User: What surface does this nanobody cover on its target, a cupin domain-containing protein from Streptosporangiaceae?

Target: EVVTFRHPGGGSARLLVGTDAPAILELWDWRLGPGEHHDGDAHPAGTREMLTVLEGQLTLSVYGRSHVVGPGEAVVFSADRPHRYANEHDEPLRFVMVVTEPPAPPDVLAENPHMTDE

Starting nanobody: QVQLVESGGGSVQAGGSLRLSCAASGTTLSRYLMGWFRQAPGKEREGVAALIYGYGLTYYADSVKGRFTVSLDNAKNTVYLQMNSLKPEDTALYYCAAVRTHDFRGFSDGDFAYWGQGTQVTVSA

A model of the two together, with the target as the first chain:
């Protein structure tokens, strides 16, 4: 059962699936109605987000600039800084987004990733 | 390893307010979904509110929407549940729980990895 989360600026998101370490990925389904937005705080260092728009027009603000992403277009950006998704148009916006986290700290790798192969 | 400790429970009259706290230790909250559950006598434990750190995303059960607000103080590694306009049916043992965001599946007991001991909230008519 997939839970729908909400944001104060409007819109909703569903976490569709996530993976386990070491390649931690999250697949999200975002929906924003006309005039709705989502302000994202900086995620931990090294976090990236990759998205593709399925319906409507996304205004993505990051790096001090805004970018318009339309249906069938895709972008990737560093999400370890403040960012904003907005629907500044009259049509519903839907986009799918992957969030990728950096690998676990070196001590996970130092716990003998290969020493038990004998 | 991850430990969660609730506090702030107590008795209030209907219409009153309480704020619950959930102090986390053994990890930071940066990659976790933090949830609040409650269990009334004779009922199953149910999820009532949740917050995902860093995304600004929240969840509220219909029965508490508009009355409860979940928030986070990252410097204190603490999650709060502000409960306003309390009703007798809000009487329950309230639990804080945590799960890595990528592992979240829902609000069943088995969907969360770490649990606090619970704090009692009693609302009298």
């Amino acid at each position: 059962e997939v839970v729908t989360f909400r944001h104060p600026g409007g819109g909703s998101a569903r976490l569709l699936v996530g993976t386990d370490a070491p390649a931690i990925l999250e697949l999200w389904d975002w929906r924003l109605g006309p005039g709705e937005h989502h302000d994202g705080d900086a995620h931990p260092a090294g976090t990236r987000e990759m998205l593709t728009v399925l319906e409507g027009q996304l205004t993505l603000s990051v790096y001090g600039r805004s970018h318009v992403v339309g249906p069938g277009e895709a972008v990737v950006f560093s999400a370890d800084r403040p960012h904003r998704y907005a629907n500044e148009h009259d049509e519903p916006l839907r986009f799918v987004m992957v969030v990728t986290e950096p690998p676990a700290p070196p001590d996970v790798l130092a716990e003998n990733p290969h020493m038990t192969d004998e | 390893q991850v430990q969660l400790v609730e506090s702030g429970g107590g008795s209030v009259q209907a219409g009153g307010s309480l704020r619950l706290s959930c102090a986390a230790s053994g990890t930071t909250l940066s990659r976790y979904l933090m949830g609040w559950f409650r269990q009334a006598p004779g009922k199953e434990r149910e999820g009532v509110a949740a917050l995902i750190y860093g995304y600004g995303l929240t969840y509220y059960a219909d029965s508490v929407k508009g009355r409860f607000t979940v928030s986070l103080d990252n410097a204190k590694n603490t999650v709060y549940l502000q409960m306003n306009s309390l009703k007798p049916e809000d009487t329950a043992l309230y639990y804080c729980a945590a799960v890595r965001t990528h592992d979240f599946r829902g609000f069943s007991d088995g969907d969360f990895a770490y649990w606090g001991q619970g704090t009692q909230v009693t609302v009298s008519a």

Advisor: It covers strands bearing target Phe5, Trp28 and Trp30, the acidic Glu26 and Glu101, and neighbouring loops. Numbering runs sequentially along each chain, without an antibody scheme. All structures and binding effects here are computed, not measured. Each step is compared with the template, the best design so far.

User: What do Tyr55Arg and Leu57Ser do in CDR2?

Advisor: They are predicted to weaken binding greatly. Binder Tyr55 hydrogen-bonds to target Glu26 and lies against Trp28 and His43, while binder Leu57 covers target Phe5, Ala13, Trp28 and Trp30. The variant cannot be placed reliably, so lost hydrophobic packing is only a likely explanation.

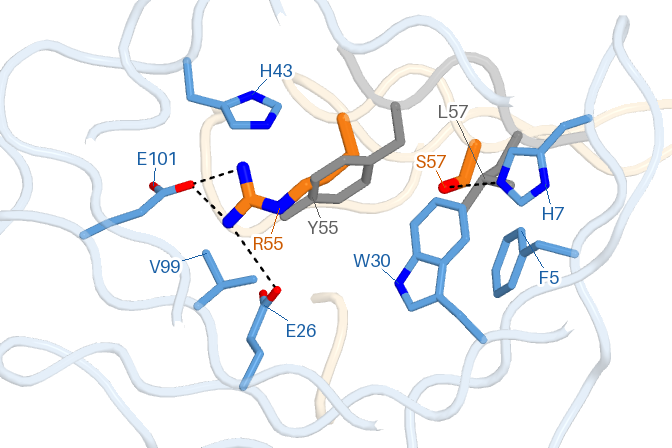
Tyr55Arg and Leu57Ser near target Phe5, Glu26 and Trp30, with old side chains gray, new ones orange and target residues blue. Throughout, dashed lines are the polar contacts of just the one model drawn; a bond that most other predictions lack is treated as absent in the text.

User: And Leu57Phe with Tyr59Phe?

Advisor: The predicted effect is negative. Phe57 reaches target His7 and His38 but leaves Trp28, and Phe59 loses target Val3. Binder Tyr55 also parts from target Glu26 and Trp28, suggesting that the added ring disturbs its neighbour.

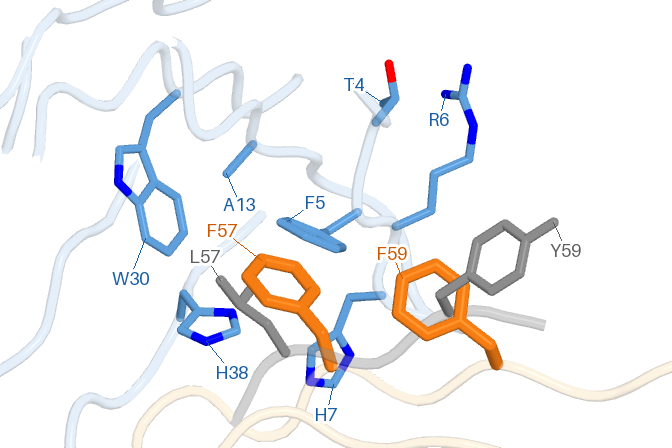
Leu57Phe and Tyr59Phe beside target Phe5, His7 and Trp30.

User: What about Arg31Trp and Phe104Met?

Advisor: Predicted binding is about the same, so the template stays. Trp31 trades a salt bridge to target Glu101 for broader packing, while Met104 keeps target Phe5 and exchanges Val3 for Leu15. Gains and losses may cancel.

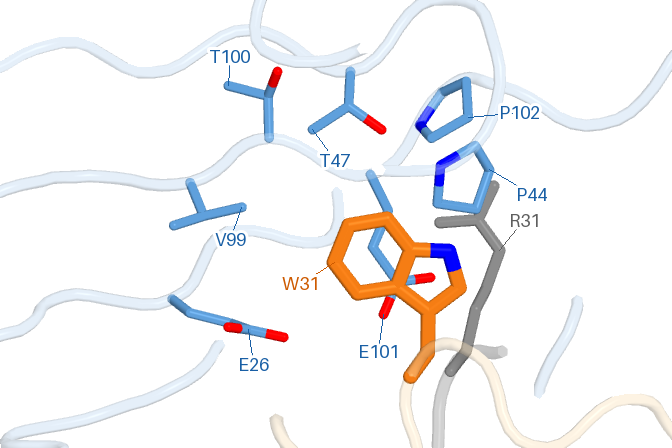
Arg31Trp near target Glu26, Pro44 and Glu101.

User: How do Gly54Pro, Tyr55Lys and Thr101Asp fare?

Advisor: The predicted effect is strongly negative. Lys55 forms salt bridges with target Glu26 and Glu101, but binder Asp101 brings a negative charge beside those same acids. Proline, which has no backbone NH, loses glycine's hydrogen bond to target Asp41. Any of these mutations could contribute.

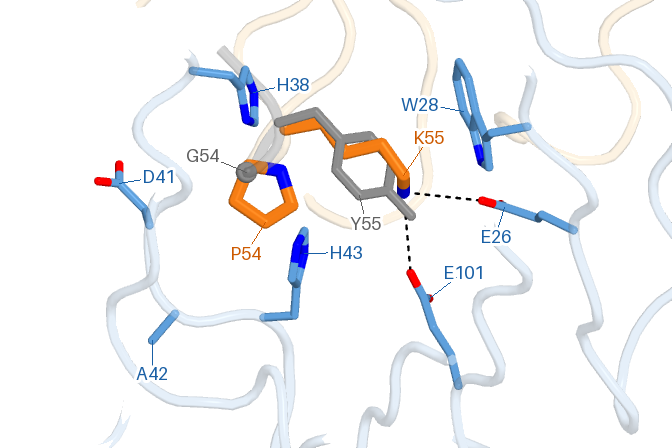
Tyr55Lys and Gly54Pro near target Glu26, Asp41 and Glu101.

User: And Tyr55Asp with Phe104Lys?

Advisor: This pair is predicted to weaken binding sharply. Asp55 retains only the backbone hydrogen bond to target His38. Where Phe104 rests on target Val3 and Phe5, lysine merely grazes Leu15. Charged groups probably suit these nonpolar surfaces poorly.

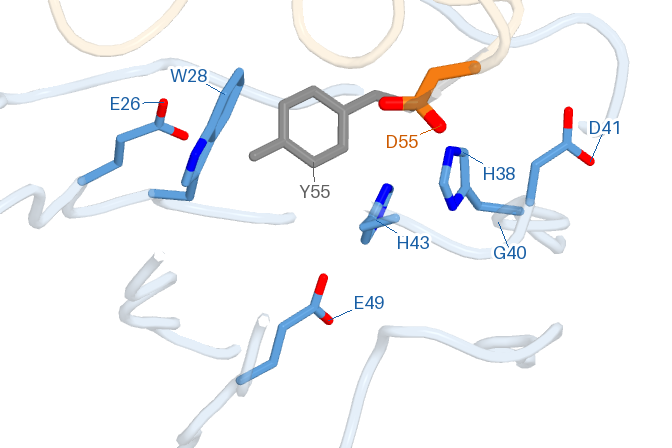
Tyr55Asp beside target Glu26, Trp28 and His38.

User: What about Tyr55Asn and Phe104Val?

Advisor: The predicted effect is negative. Asn55 loses tyrosine's packing against target Trp28 and His43, and Val104 meets target Leu15 instead of Val3 and Phe5. Both may be too short to replace the rings.

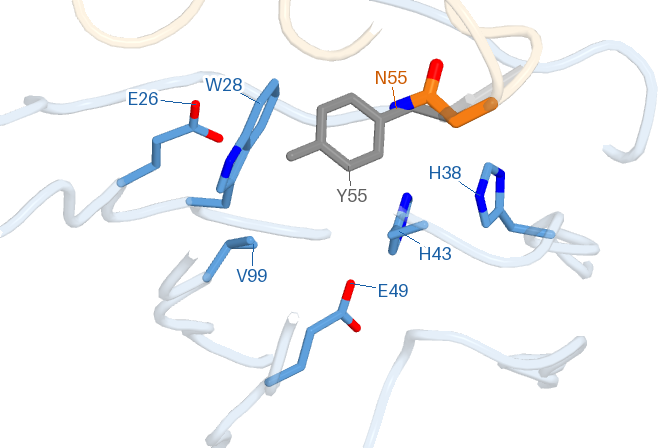
Tyr55Asn near target Trp28, His38 and His43.

User: What happens with Arg31His and Leu57Trp?

Advisor: They are predicted to weaken binding substantially. His31 swaps the salt bridge to target Glu101 for a hydrogen bond to Glu26, and Trp57 loses target Trp28 and Trp30. The nanobody shifts, breaking the backbone bond between its Thr58 and target Arg6, perhaps because tryptophan is too bulky here.

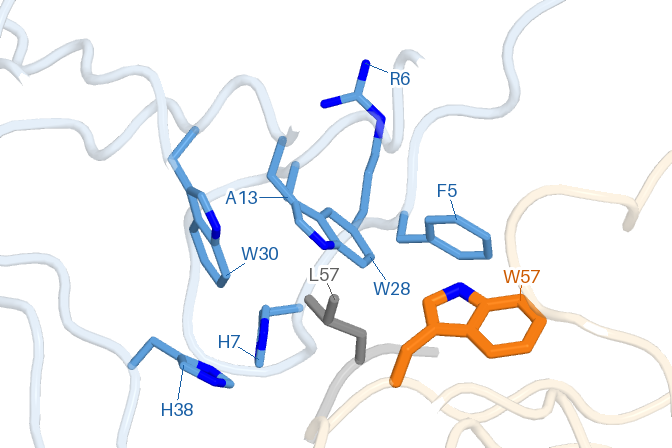
Leu57Trp beside target Phe5, Arg6 and Trp30.

User: And Gly54Tyr with Thr58Leu?

Advisor: The predicted effect is positive, and both enter the template. Tyr54 gives up glycine's backbone bond to target Asp41 but lies against His43 and Pro44. Leu58 keeps the backbone bond to target Arg6 and adds contact with Pro8. Extra buried surface at either site may explain the gain.

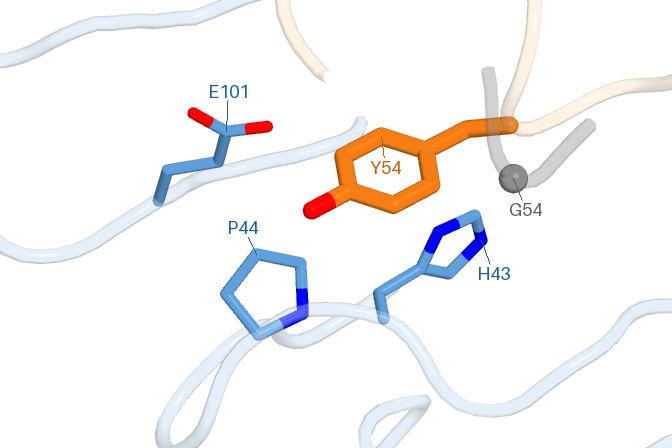
Gly54Tyr beside target His43 and Pro44.

User: What do Arg31Tyr, Tyr54His and Phe107Ile do?

Advisor: They leave predicted binding essentially unchanged and are not kept. Tyr31 settles against target Pro44 and Glu101, which arginine now only brushes. His54 hydrogen-bonds to target His43, and Ile107 preserves contact with target Val3. These replacements seem to do comparable jobs.

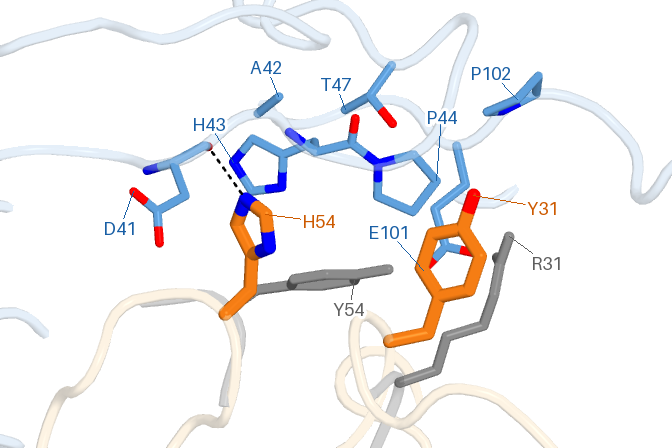
Arg31Tyr and Tyr54His near target His43, Pro44 and Glu101.

User: How about Leu58Thr and Phe104Ser?

Advisor: The predicted effect is large and negative. Thr58 keeps its backbone bond but loses target Pro8, while Ser104 leaves target Val3 and Phe5 without finding another partner. Both remove hydrophobic contact, the probable cause.

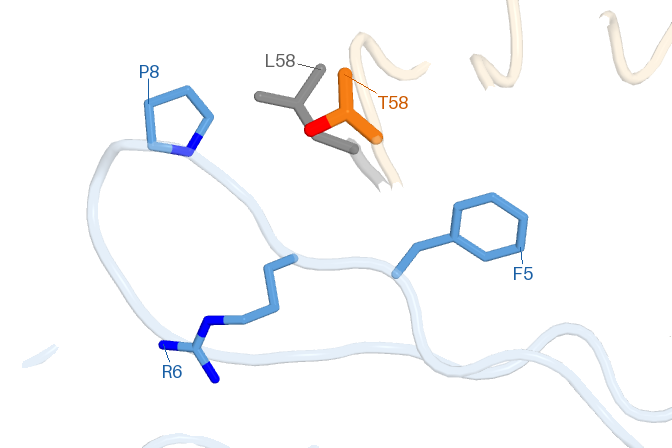
Leu58Thr beside target Phe5, Arg6 and Pro8.

User: And Gly56Thr, His102Lys and Arg105Gln?

Advisor: The combination is predicted to weaken binding. Thr56 meets target Pro8, and Lys102 gains a salt bridge to target Asp20 while leaving Ile24 and Glu26. Gln105 loses arginine's hydrogen bond to the backbone of target Gly18. The nanobody also moves, so the new contacts may come at the expense of overall fit.

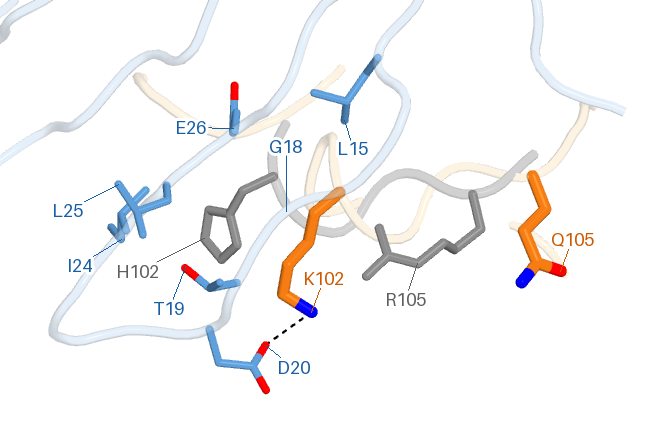
His102Lys and Arg105Gln near target Gly18, Asp20 and Ile24.

User: What about Arg31Lys, Met34Val and Val99Ile?

Advisor: This set is predicted to strengthen binding and joins the template. Lys31 turns a glancing contact with target Glu101 into a salt bridge. Binder Tyr54 gains hydrogen bonds to target Asp41 and His43, although binder Tyr55 loses its bond to target Glu26. Binder positions 34 and 99 make no lasting contact before or after, so any contribution from them is probably indirect.

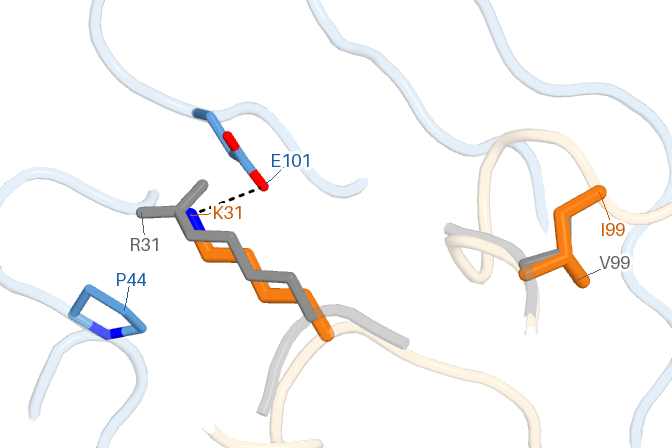
Arg31Lys and Val99Ile with target Pro44 and Glu101.

User: How do Leu57Ile and Phe107Lys fare?

Advisor: Their predicted effect is strongly negative. In the template, Leu57 nestles among target Phe5, His7, Trp28 and Trp30, and Phe107 covers target Val3. The variant's placement is uncertain, leaving branching near the backbone at 57 and charge at 107 as possible causes.

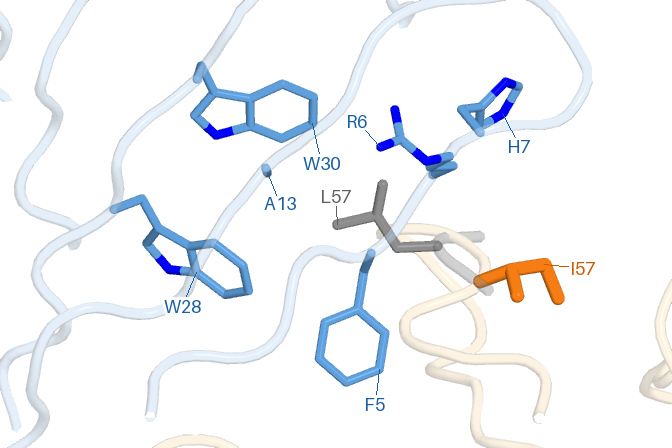
Leu57Ile, overlaid on the template's pose, near target Phe5, Trp28 and Trp30.

User: And Ile52Leu with Tyr54Pro?

Advisor: These are predicted to weaken binding severely. Ile52 normally touches target Phe5 and Trp28, and Tyr54 bonds to target Asp41 and His43. No dependable arrangement emerges for the variant. Proline may distort the loop, but neither step containing it isolates its effect.

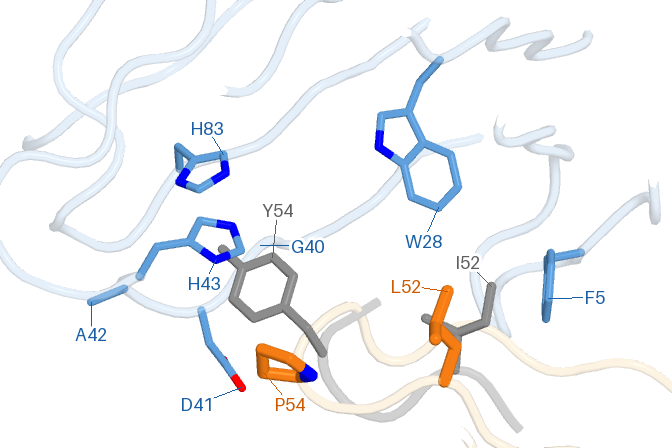
Tyr54Pro and Ile52Leu near target Phe5, Trp28 and His43.

User: What do Leu33Ile and Tyr53Trp do?

Advisor: They are predicted to strengthen binding, and the template takes both. Ile33 touches target Phe5 as leucine does, and neither residue at binder position 53 holds a stable contact. Elsewhere, binder Lys31 and Thr101 gain packing while binder Leu57 loses target Trp28. The contacts do not clearly explain the improvement.

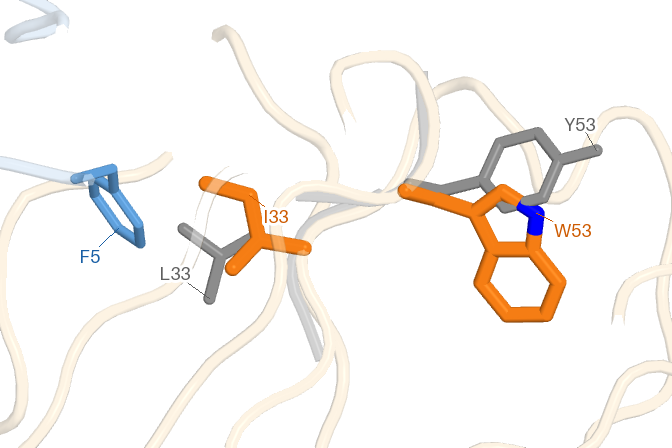
Leu33Ile and Tyr53Trp with target Phe5.

User: How about Tyr54Phe and Leu58Ser?

Advisor: Here the predicted effect is negative. Phe54 still lies against target Asp41 and His43 but, lacking the hydroxyl, hydrogen-bonds to neither. Ser58 keeps the backbone bond to target Arg6 and loses Pro8. Either loss could matter.

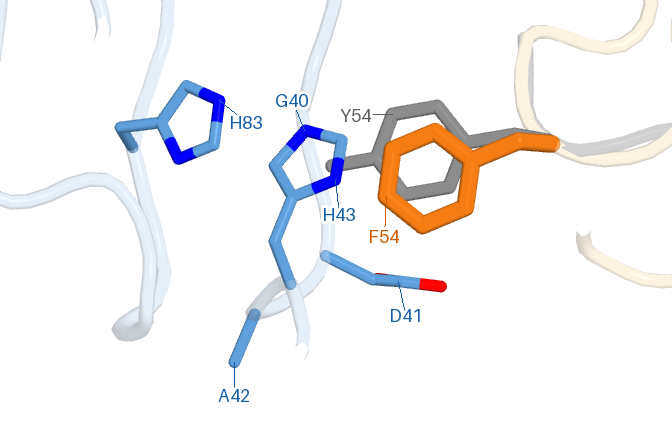
Tyr54Phe beside target Asp41, Ala42 and His43.

User: And Tyr54Leu with Arg105Glu?

Advisor: This pair is predicted to weaken binding. Leu54 retains only packing against target His43, while binder residue 105 just skims target Glu1 either way. Losing tyrosine's hydrogen bonds is a plausible cause, though the charge reversal may contribute.

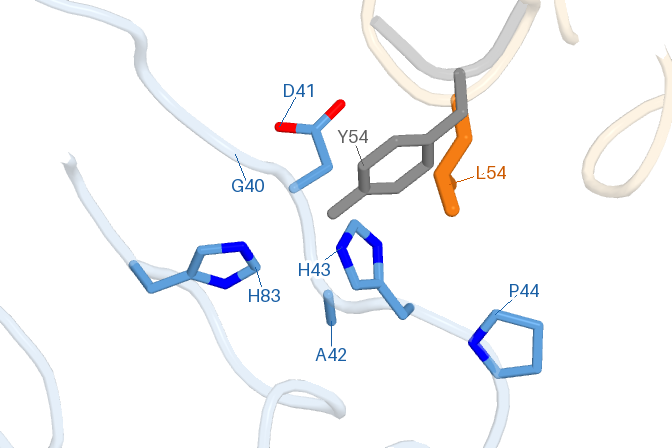
Tyr54Leu near target Gly40, Asp41 and His43.

User: Which design is best overall?

Advisor: The template carrying Arg31Lys, Leu33Ile, Met34Val, Tyr53Trp, Gly54Tyr, Thr58Leu and Val99Ile, which is predicted to bind far better than the starting nanobody.

Its sequence: QVQLVESGGGSVQAGGSLRLSCAASGTTLSKYIVGWFRQAPGKEREGVAALIWYYGLLYYADSVKGRFTVSLDNAKNTVYLQMNSLKPEDTALYYCAAIRTHDFRGFSDGDFAYWGQGTQVTVSA

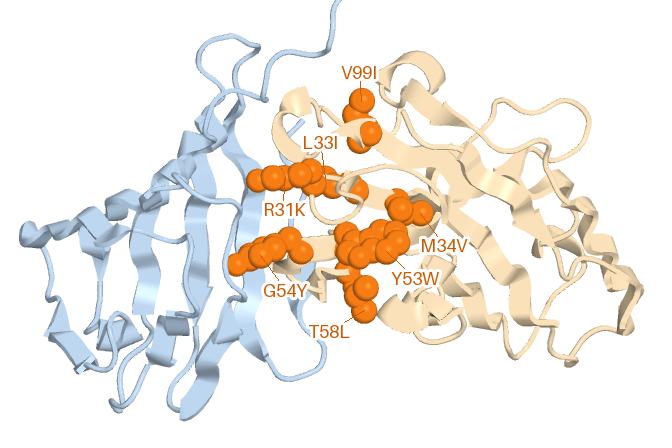
The final complex, with the target pale blue, the binder pale orange and side chains that differ from the start as orange spheres.

User: What does this target want from a binder?

Advisor: The predictions favor hydrophobic cover over target Val3, Phe5, Trp28 and Trp30, supplied by binder Ile33, Ile52, Tyr55, Leu57, Tyr59, Phe104 and Phe107. In CDR2, they favor a ring at 55, leucine at 57, a hydrogen-bonding ring at 54, and leucine at 58 to reach target Pro8. Binder Lys31 and Arg100 pair with target Glu101, although tryptophan or tyrosine at 31 appears tolerated, as do methionine at 104 and isoleucine at 107.

The predictions disfavor proline at binder position 54, charged or small polar residues at 55, reshaping 57, small or charged residues at 104, and an added acid facing target Glu26 and Glu101. Because the mutations come in groups, each of these preferences remains an inference.